Designing a nanobody against a Ferrimonas Hpt domain

The target is an Hpt domain-containing protein from Ferrimonas, possibly just one domain of it. The binder is a nanobody of 120 residues.

Target sequence: MGQQGVIMAGVMDKDKIAQLAQDAGEDMLPMLLEVFLEELVHSQQELAQAGSAELAPVAHKIKGSAATFGASALYNASGTLESVAKGIEVGDPGILKHECLEIIQRTLQIYKSEFNIGQ

Starting nanobody: DVQLVESGGGLVQPGGSLRLSCAASGDISSIRIMGWYRQAPGKQRELVATIKQSDRTRYADSVKGRFTISRDNAKNTVYLQMNSLRPEDTAVYYCNAVSLSGGILNLGYWGQGTLVTVSS

Predicted starting complex, target first:
């Protein structure tokens, strides 16, 4: 098992997605997942353009969406970025922004593949 | 929060047409999906049609080709055009909105419902 397998295991919380389907109805789940991915594409652009004053609020929004849709790796990465951007935690905001952008891309790929979105 | 006001229900003969309207107000910028559900007596509520902010639409198989969902952004209103109506389309029709604001998903904005009766 390579490092890619560990990364994929931590990207998606399938139990959280199953609970979302129960709460919203199975028929709504595909539409909700499409909304999530559309929000992630927008957030990726927003984060890429963010200056230092914008990092914390953008990261906070991404963290909230990640929590709602079970995107565990993104939740952790955006939460760390938010804490560092607020000065609560020590870290390099530029490095963490780049890592968060990479994890958004991975999350998009995994969710599209797992739920066959874009057909 | 979001408020939804439905109109357009009524009594119509089989083969007829009806147009439902759902006007949205309040935190409109947070709305990501609007749609129509229906509930016939003794049945569970079922999804009829949805429209996303991107104007992509989805329909239940039972209404494809007969119903059209559309949106007027200037009026913040979603419509359901129902053509070739059948007695099995008789139901209370509910407008629904799904919002996403600051990562918080709210599935539960509903109108009060409007009755559609298709009968000879």
């Amino acid at each position: 098992m390579g490092q890619q397998g560990v990364i994929m295991a931590g990207v998606m919380d399938k139990d959280k997605i199953a609970q979302l389907a129960q709460d919203a109805g199975e028929d709504m789940l595909p539409m909700l997942l499409e909304v999530f991915l559309e929000e992630l594409v927008h957030s990726q652009q927003e984060l890429a353009q963010a200056g230092s004053a914008e990092l914390a609020p953008v990261a906070h929004k991404i963290k909230g969406s990640a929590a709602t849709f079970g995107a565990s790796a993104l939740y952790n990465a955006s939460g760390t970025l938010e804490s560092v951007a607020k000065g609560i935690e020590v870290g390099d905001p530029g490095i963490l922004k780049h890592e968060c952008l990479e994890i958004i891309q991975r999350t998009l790929q995994i969710y599209k593949s797992e739920f066959n979105i874009g057909q | 929060d979001v408020q939804l006001v439905e109109s357009g229900g009524g009594l119509v003969q089989p083969g007829g047409s009806l147009r439902l309207s759902c006007a949205a107000s309040g935190d409109i910028s947070s709305i990501r999906i609007m749609g129509w559900y229906r509930q016939a007596p003794g049945k569970q509520r079922e999804l009829v049609a949805t429209i996303k902010q991107s104007d992509r639409t989805r329909y239940a198989d039972s209404v494809k080709g007969r119903f059209t969902i559309s949106r007027d952004n200037a009026k913040n209103t979603v419509y359901l055009q129902m053509n070739s109506l059948r007695p099995e389309d008789t139901a209370v029709y509910y407008c629904n909105a799904v919002s996403l604001s600051g990562g918080i998903l709210n599935l539960g904005y509903w109108g009060q419902g409007t009755l559609v009766t298709v009968s000879s």

The site is mainly helical. It combines hydrophobic M28, M31, L32, V35 and F69 with acidic D23, D27, E34, E38 and E39 and polar S65 and T68. Every structure and binding effect described here is computed, not measured. Numbering is sequential along each chain, without an antibody numbering scheme. Changes are always in the binder, and each variant is built on the running best and compared with it.

1. Problem: What do K52->L, R56->K and T57->S do in CDR2? K52 touches target M31 and forms salt bridges with E34 and E38, R56 grazes E34, and T57 has no lasting contact. Solution: The variant is predicted to bind more tightly and becomes the running best. L52 lies against M31 and E34, K56 pairs with E34 in place of binder R58, and S57 brushes M31. Binder S54 gains a hydrogen bond to target E38. Leucine may suit the greasy surface while lysine preserves charge pairing, but no change is isolated.

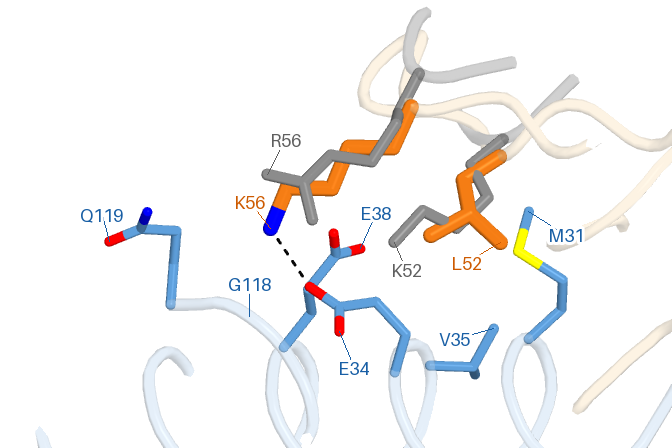
K52->L and R56->K near target M31, E34, V35 and E38, with old side chains gray, new ones orange and target residues blue. Only one of the repeated predictions is pictured each time, with dashes for its possible hydrogen bonds; the discussion ignores those that don't recur across predictions.

2. Problem: How do T50->L, V98->W and L100->H fare? T50 contacts target M28 and M31, V98 skims M28 and L32, and L100 meets E39 and F69. Solution: Predicted affinity decreases sharply. L50 keeps the same partners, W98 rests against A24, M28 and L32, and H100 hydrogen-bonds to E39 and T68 but leaves F69. Binder L47 and L107 lose contacts, so added bulk may disturb the fit.

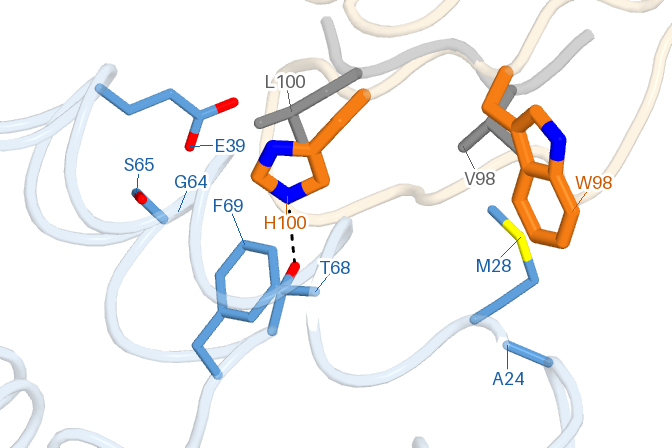
L100->H and V98->W near target A24, M28, E39, T68 and F69.

3. Problem: What follows from S54->G, G103->S and L105->V? S54 hydrogen-bonds to target E38, the G103 backbone does so to T68, and L105 touches L32 and T68. Solution: The calculation strongly disfavors the variant and cannot place it reliably. CDR3 may depend on glycine's flexibility or leucine's reach, but no dependable contacts are available to check.

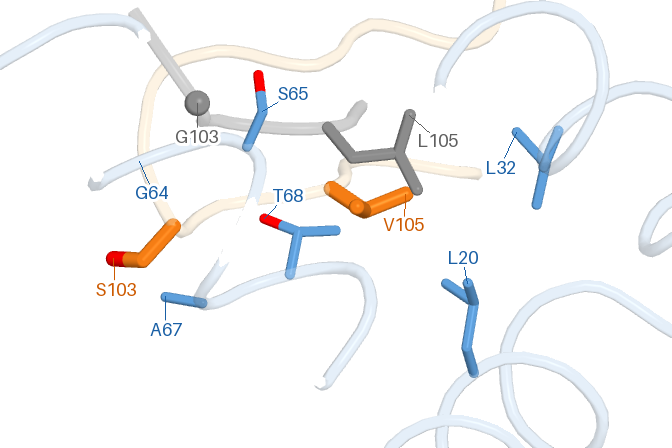
L105->V and G103->S near target L20, L32, S65 and T68.

4. Problem: What about L52->E, S57->A and L107->V? L52 contacts target M31 and E34, S57 brushes M31, and L107 covers D23, A24 and L32. Solution: This scores far below the running best. E52 sits near the like charges of E34 and E38, A57 makes no regular contact, and V107 retains only A24. Repulsion and lost packing probably both contribute.

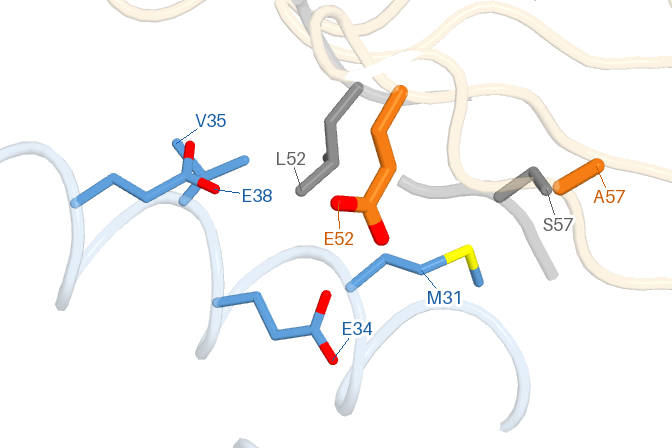
L52->E and S57->A near target M31, E34, V35 and E38.

5. Problem: Do T50->S, L52->F and S54->A matter? T50 touches target M28 and M31, L52 meets M31 and E34, and S54 bonds to E38. Solution: Predicted affinity is about the same, and the running best stays. F52 additionally reaches V35 and E38, while S50 loses M31 and A54 loses the hydrogen bond. Gains and losses may cancel.

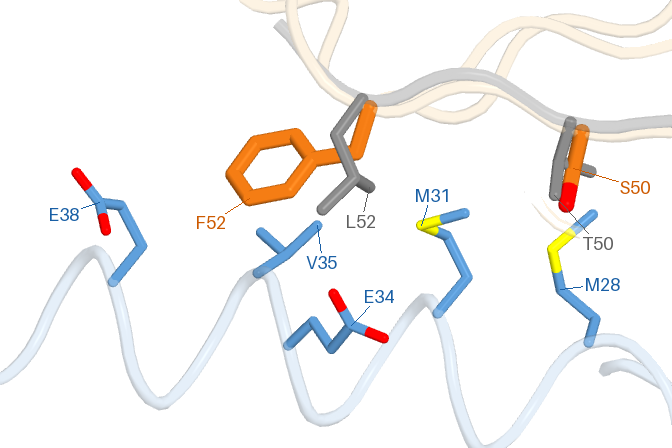
L52->F and T50->S near target M28, M31, E34, V35 and E38.

6. Problem: What does Q53->R do alone, at a CDR2 position with no stable target contact? Solution: The change is computed to be roughly neutral and is not kept. R53 also finds no partner, suggesting that positive charge offers little unless it reaches an acid.

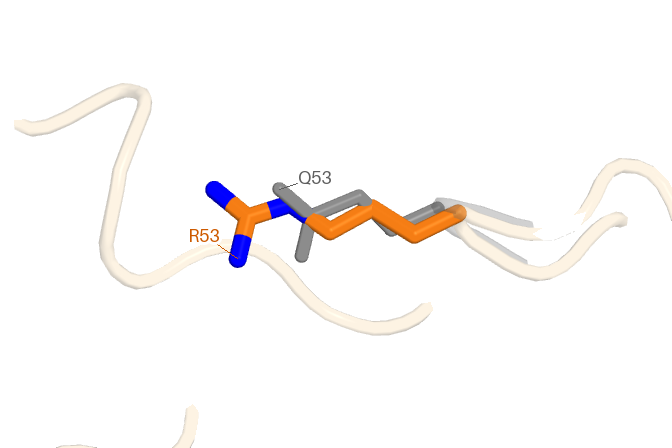
Q53->R, with no target residue close enough to draw.

7. Problem: And L105->M alone, where the CDR3 leucine touches target L32 and T68? Solution: The variant is predicted to bind more weakly. M105 keeps both partners and adds F69, but binder L100 loses F69 and binder L47 loses target M28. The longer, more flexible side chain may unsettle the surrounding packing.

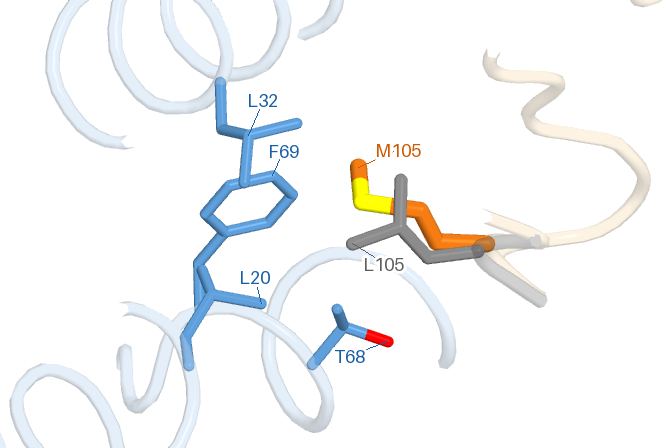
L105->M near target L20, L32, T68 and F69.

8. Problem: What comes of L52->G, R58->Y and G102->L? L52 contacts target M31 and E34, R58 lies along P30 and M31, and G102 grazes G64. Solution: The combination is computed to be unfavorable. G52 hardly reaches M31, Y58 keeps M31 and hydrogen-bonds to E34, and L102 only skims K61 and G64. Binder Y37, S54 and L100 also lose contacts. Removing the side chain at 52 plausibly leaves a gap.

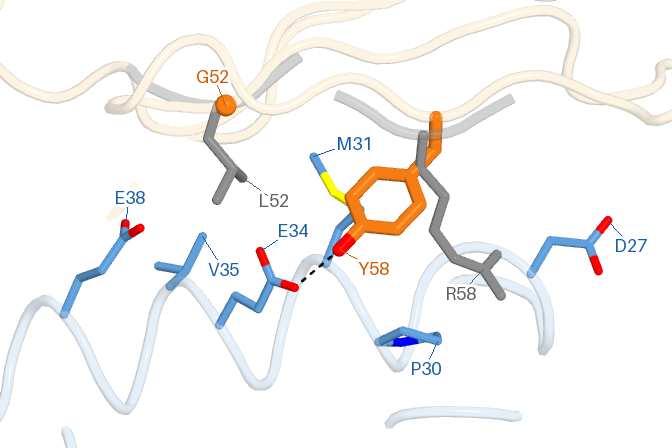
R58->Y and L52->G near target P30, M31, E34 and E38.

9. Problem: Where do I33->V, L52->Y and L107->H lead? In CDR1, I33 spans target M28, M31, L32 and V35; L52 touches M31 and E34; L107 covers D23, A24 and L32. Solution: The variant scores level with the running best, which stays. V33 keeps only M31 and V35, Y52 adds V35 and E38, and H107 meets A24 and M28. New salt bridges, including binder R45 to target D27, may offset lost packing.

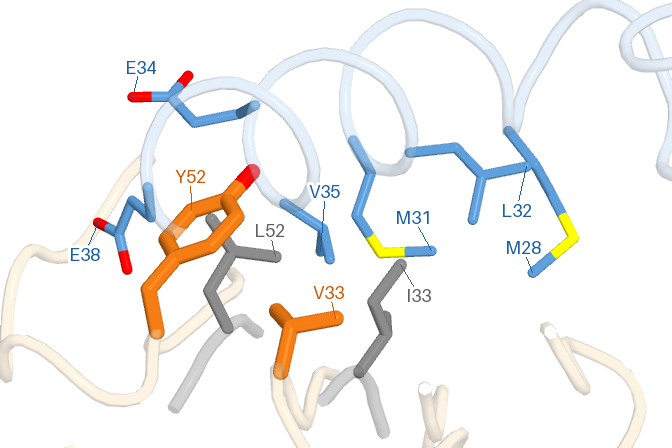
L52->Y and I33->V near target M28, M31, L32, V35 and E38.

10. Problem: What happens with I51->V, L52->F and G103->P? I51 brushes target M31, L52 contacts M31 and E34, and the G103 backbone bonds to T68. Solution: The variant scores far below the running best, and its position on the target is uncertain. Since F52 was tolerated in variant 5, proline is a likelier cause: it restricts the backbone and lacks an amide hydrogen. I51->V cannot be excluded.

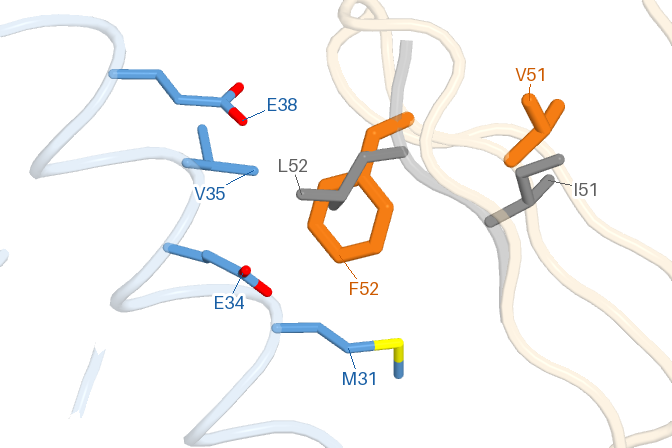
L52->F and I51->V near target M31, E34, V35 and E38.

11. Problem: How do I33->S, R58->N and L107->I compare? I33 spans target M28, M31, L32 and V35, R58 touches P30 and M31, and L107 meets D23, A24 and L32. Solution: Predicted affinity barely moves, so the running best stays. S33 retains only M31, N58 hydrogen-bonds to E34, and I107 contacts A24, M28 and L32. Binder V98 now lies against target M31 and L32, perhaps standing in for the isoleucine at 33.

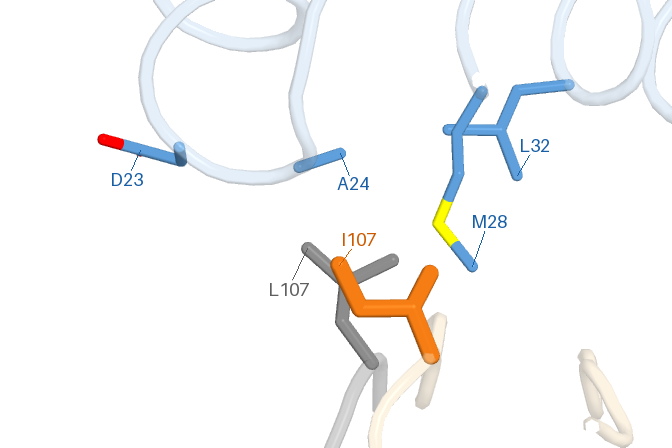
L107->I near target D23, A24, M28 and L32.

12. Problem: What is the effect of R32->N, T50->K and L105->T? Binder R32 touches target V35 and pairs with E39, T50 contacts M28 and M31, and L105 meets L32 and T68. Solution: The changes are computed to be very unfavorable, and no trustworthy arrangement emerges. Losing a salt bridge, putting charge against methionines and shortening a hydrophobic side chain could each be responsible.

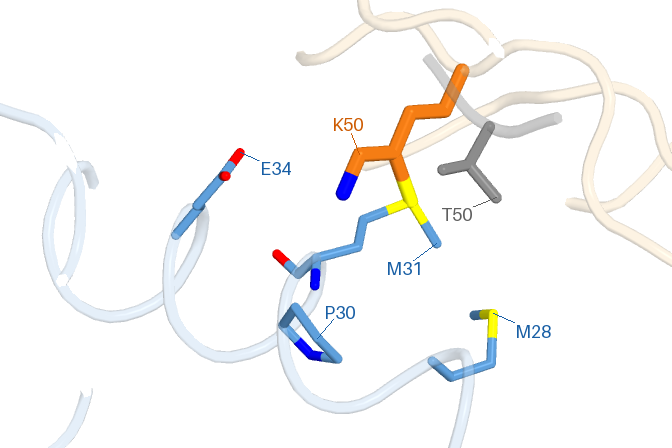
T50->K near target M28, P30, M31 and E34.

13. Problem: Does D55->G matter, when this CDR2 aspartate has no lasting target contact? Solution: Predicted affinity increases, making this the running best. G55 makes no contact either, but binder R32 gains a salt bridge to target E38 as binder S54 loses its hydrogen bond there. Removing a negative charge near an acidic surface may help, as may a more flexible loop.

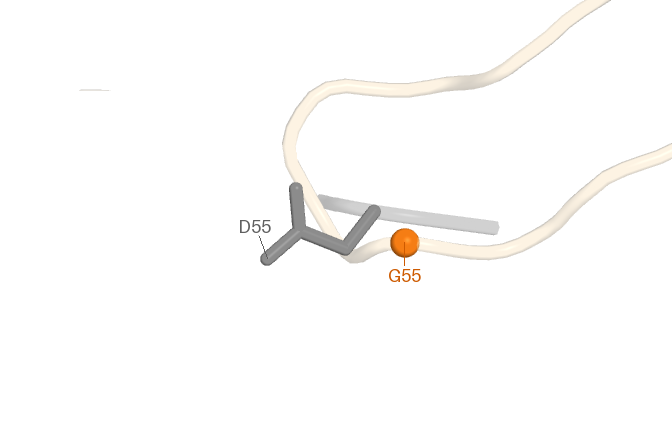
D55->G, with no target residue near enough to show.

14. Problem: What do Q53->R, L100->Y and G102->A bring? L100 touches target E39 and F69, while Q53 and G102 have no regular partners. Solution: The calculation favors the variant, and it becomes the running best. Y100 keeps both partners, adds V35, S65 and T68, and hydrogen-bonds to the side chain and backbone of S65. R53 and A102 stay out of contact, and binder L105 loses target L32. Tyrosine's ring and hydroxyl plausibly suit this partly polar patch, although the change is not tested alone.

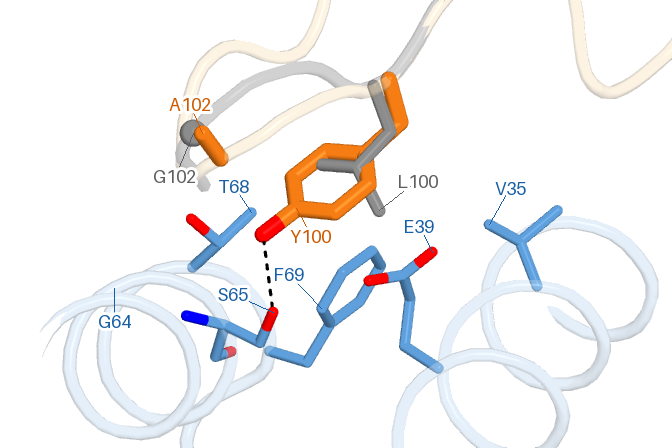
L100->Y and G102->A near target V35, E39, S65, T68 and F69.

15. Problem: What results from R32->M, I33->V and S57->K? Binder R32 touches target V35 and pairs with E38 and E39, I33 spans M28, M31, L32 and V35, and S57 brushes M31. Solution: The variant is predicted to bind much more weakly. M32 touches V35 and E39 without salt bridges, V33 loses M28 and L32, and K57 finds no partner. Smaller residues at 33 were tolerated in variants 9 and 11, so the lost arginine is the leading suspect.

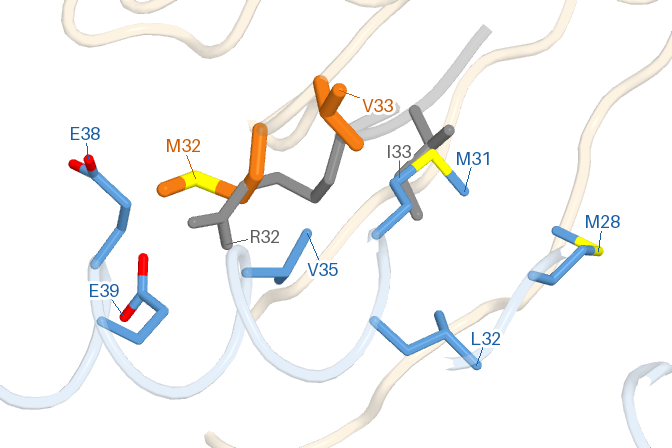
I33->V and R32->M near target M28, M31, V35, E38 and E39.

16. Problem: What about L52->M, G103->R and L107->V? L52 contacts target M31 and E34, G103 makes its backbone bond to T68, and L107 covers D23, A24 and L32. Solution: Predicted affinity decreases greatly. M52 adds V35 and E38, but R103 loses the T68 bond and only grazes H60, while V107 keeps just A24. As in variant 4, extra packing or charge pairing elsewhere (here too binder R58 meets target E34) does not appear to compensate, and the CDR3 losses are the likely cause.

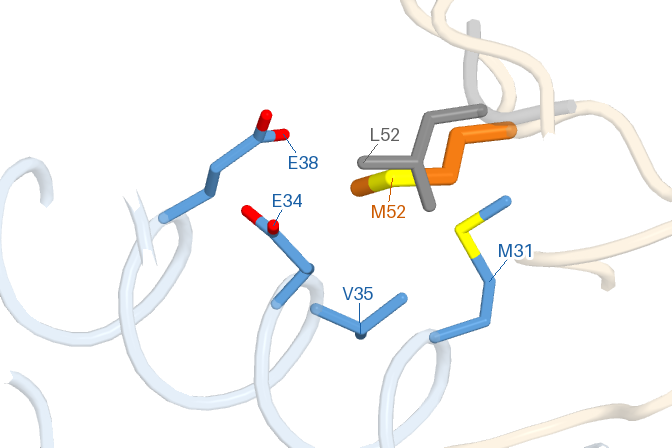
L52->M near target M31, E34, V35 and E38.

The overall best is variant 14, which carries K52->L, Q53->R, D55->G, R56->K, T57->S, L100->Y and G102->A. It scores far above the starting nanobody, and its interface is predicted with confidence.

Final nanobody: DVQLVESGGGLVQPGGSLRLSCAASGDISSIRIMGWYRQAPGKQRELVATILRSGKSRYADSVKGRFTISRDNAKNTVYLQMNSLRPEDTAVYYCNAVSYSAGILNLGYWGQGTLVTVSS

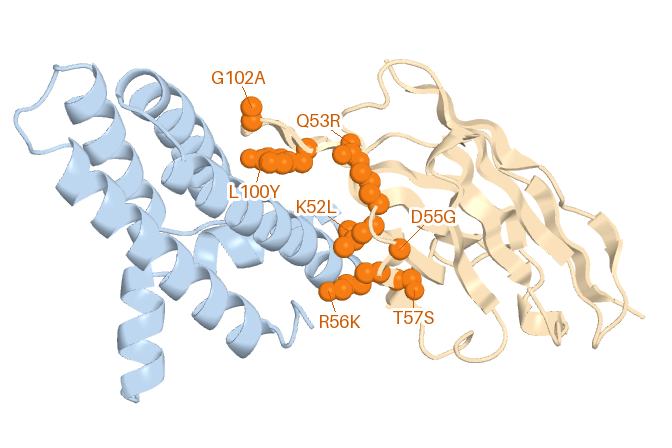
The final complex, with the target pale blue, the binder pale orange and side chains that differ from the start as orange spheres.

For this target, the predictions favor a hydrophobic center flanked by positive charges. Binder I33, Y37, L47, T50 and L52 cover the surface around target M28 and M31, with some latitude for smaller residues at 33 and 50 and aromatic ones at 52. Binder R32 pairs with target E38 and E39, and binder K56 with target E34. In CDR3, the favored pattern is tyrosine at 100 reaching target S65 and F69, glycine at 103 bonding to target T68, leucine at 105, and leucine or a similarly sized residue at 107.

The calculations argue against acidic residues at binder positions 52 and 55, replacing R32, G103 or L105, larger side chains at 50, and valine at 107. Of these warnings, only those about aspartate at 55 and methionine at 105 rest on single changes; the others are inferred from combinations.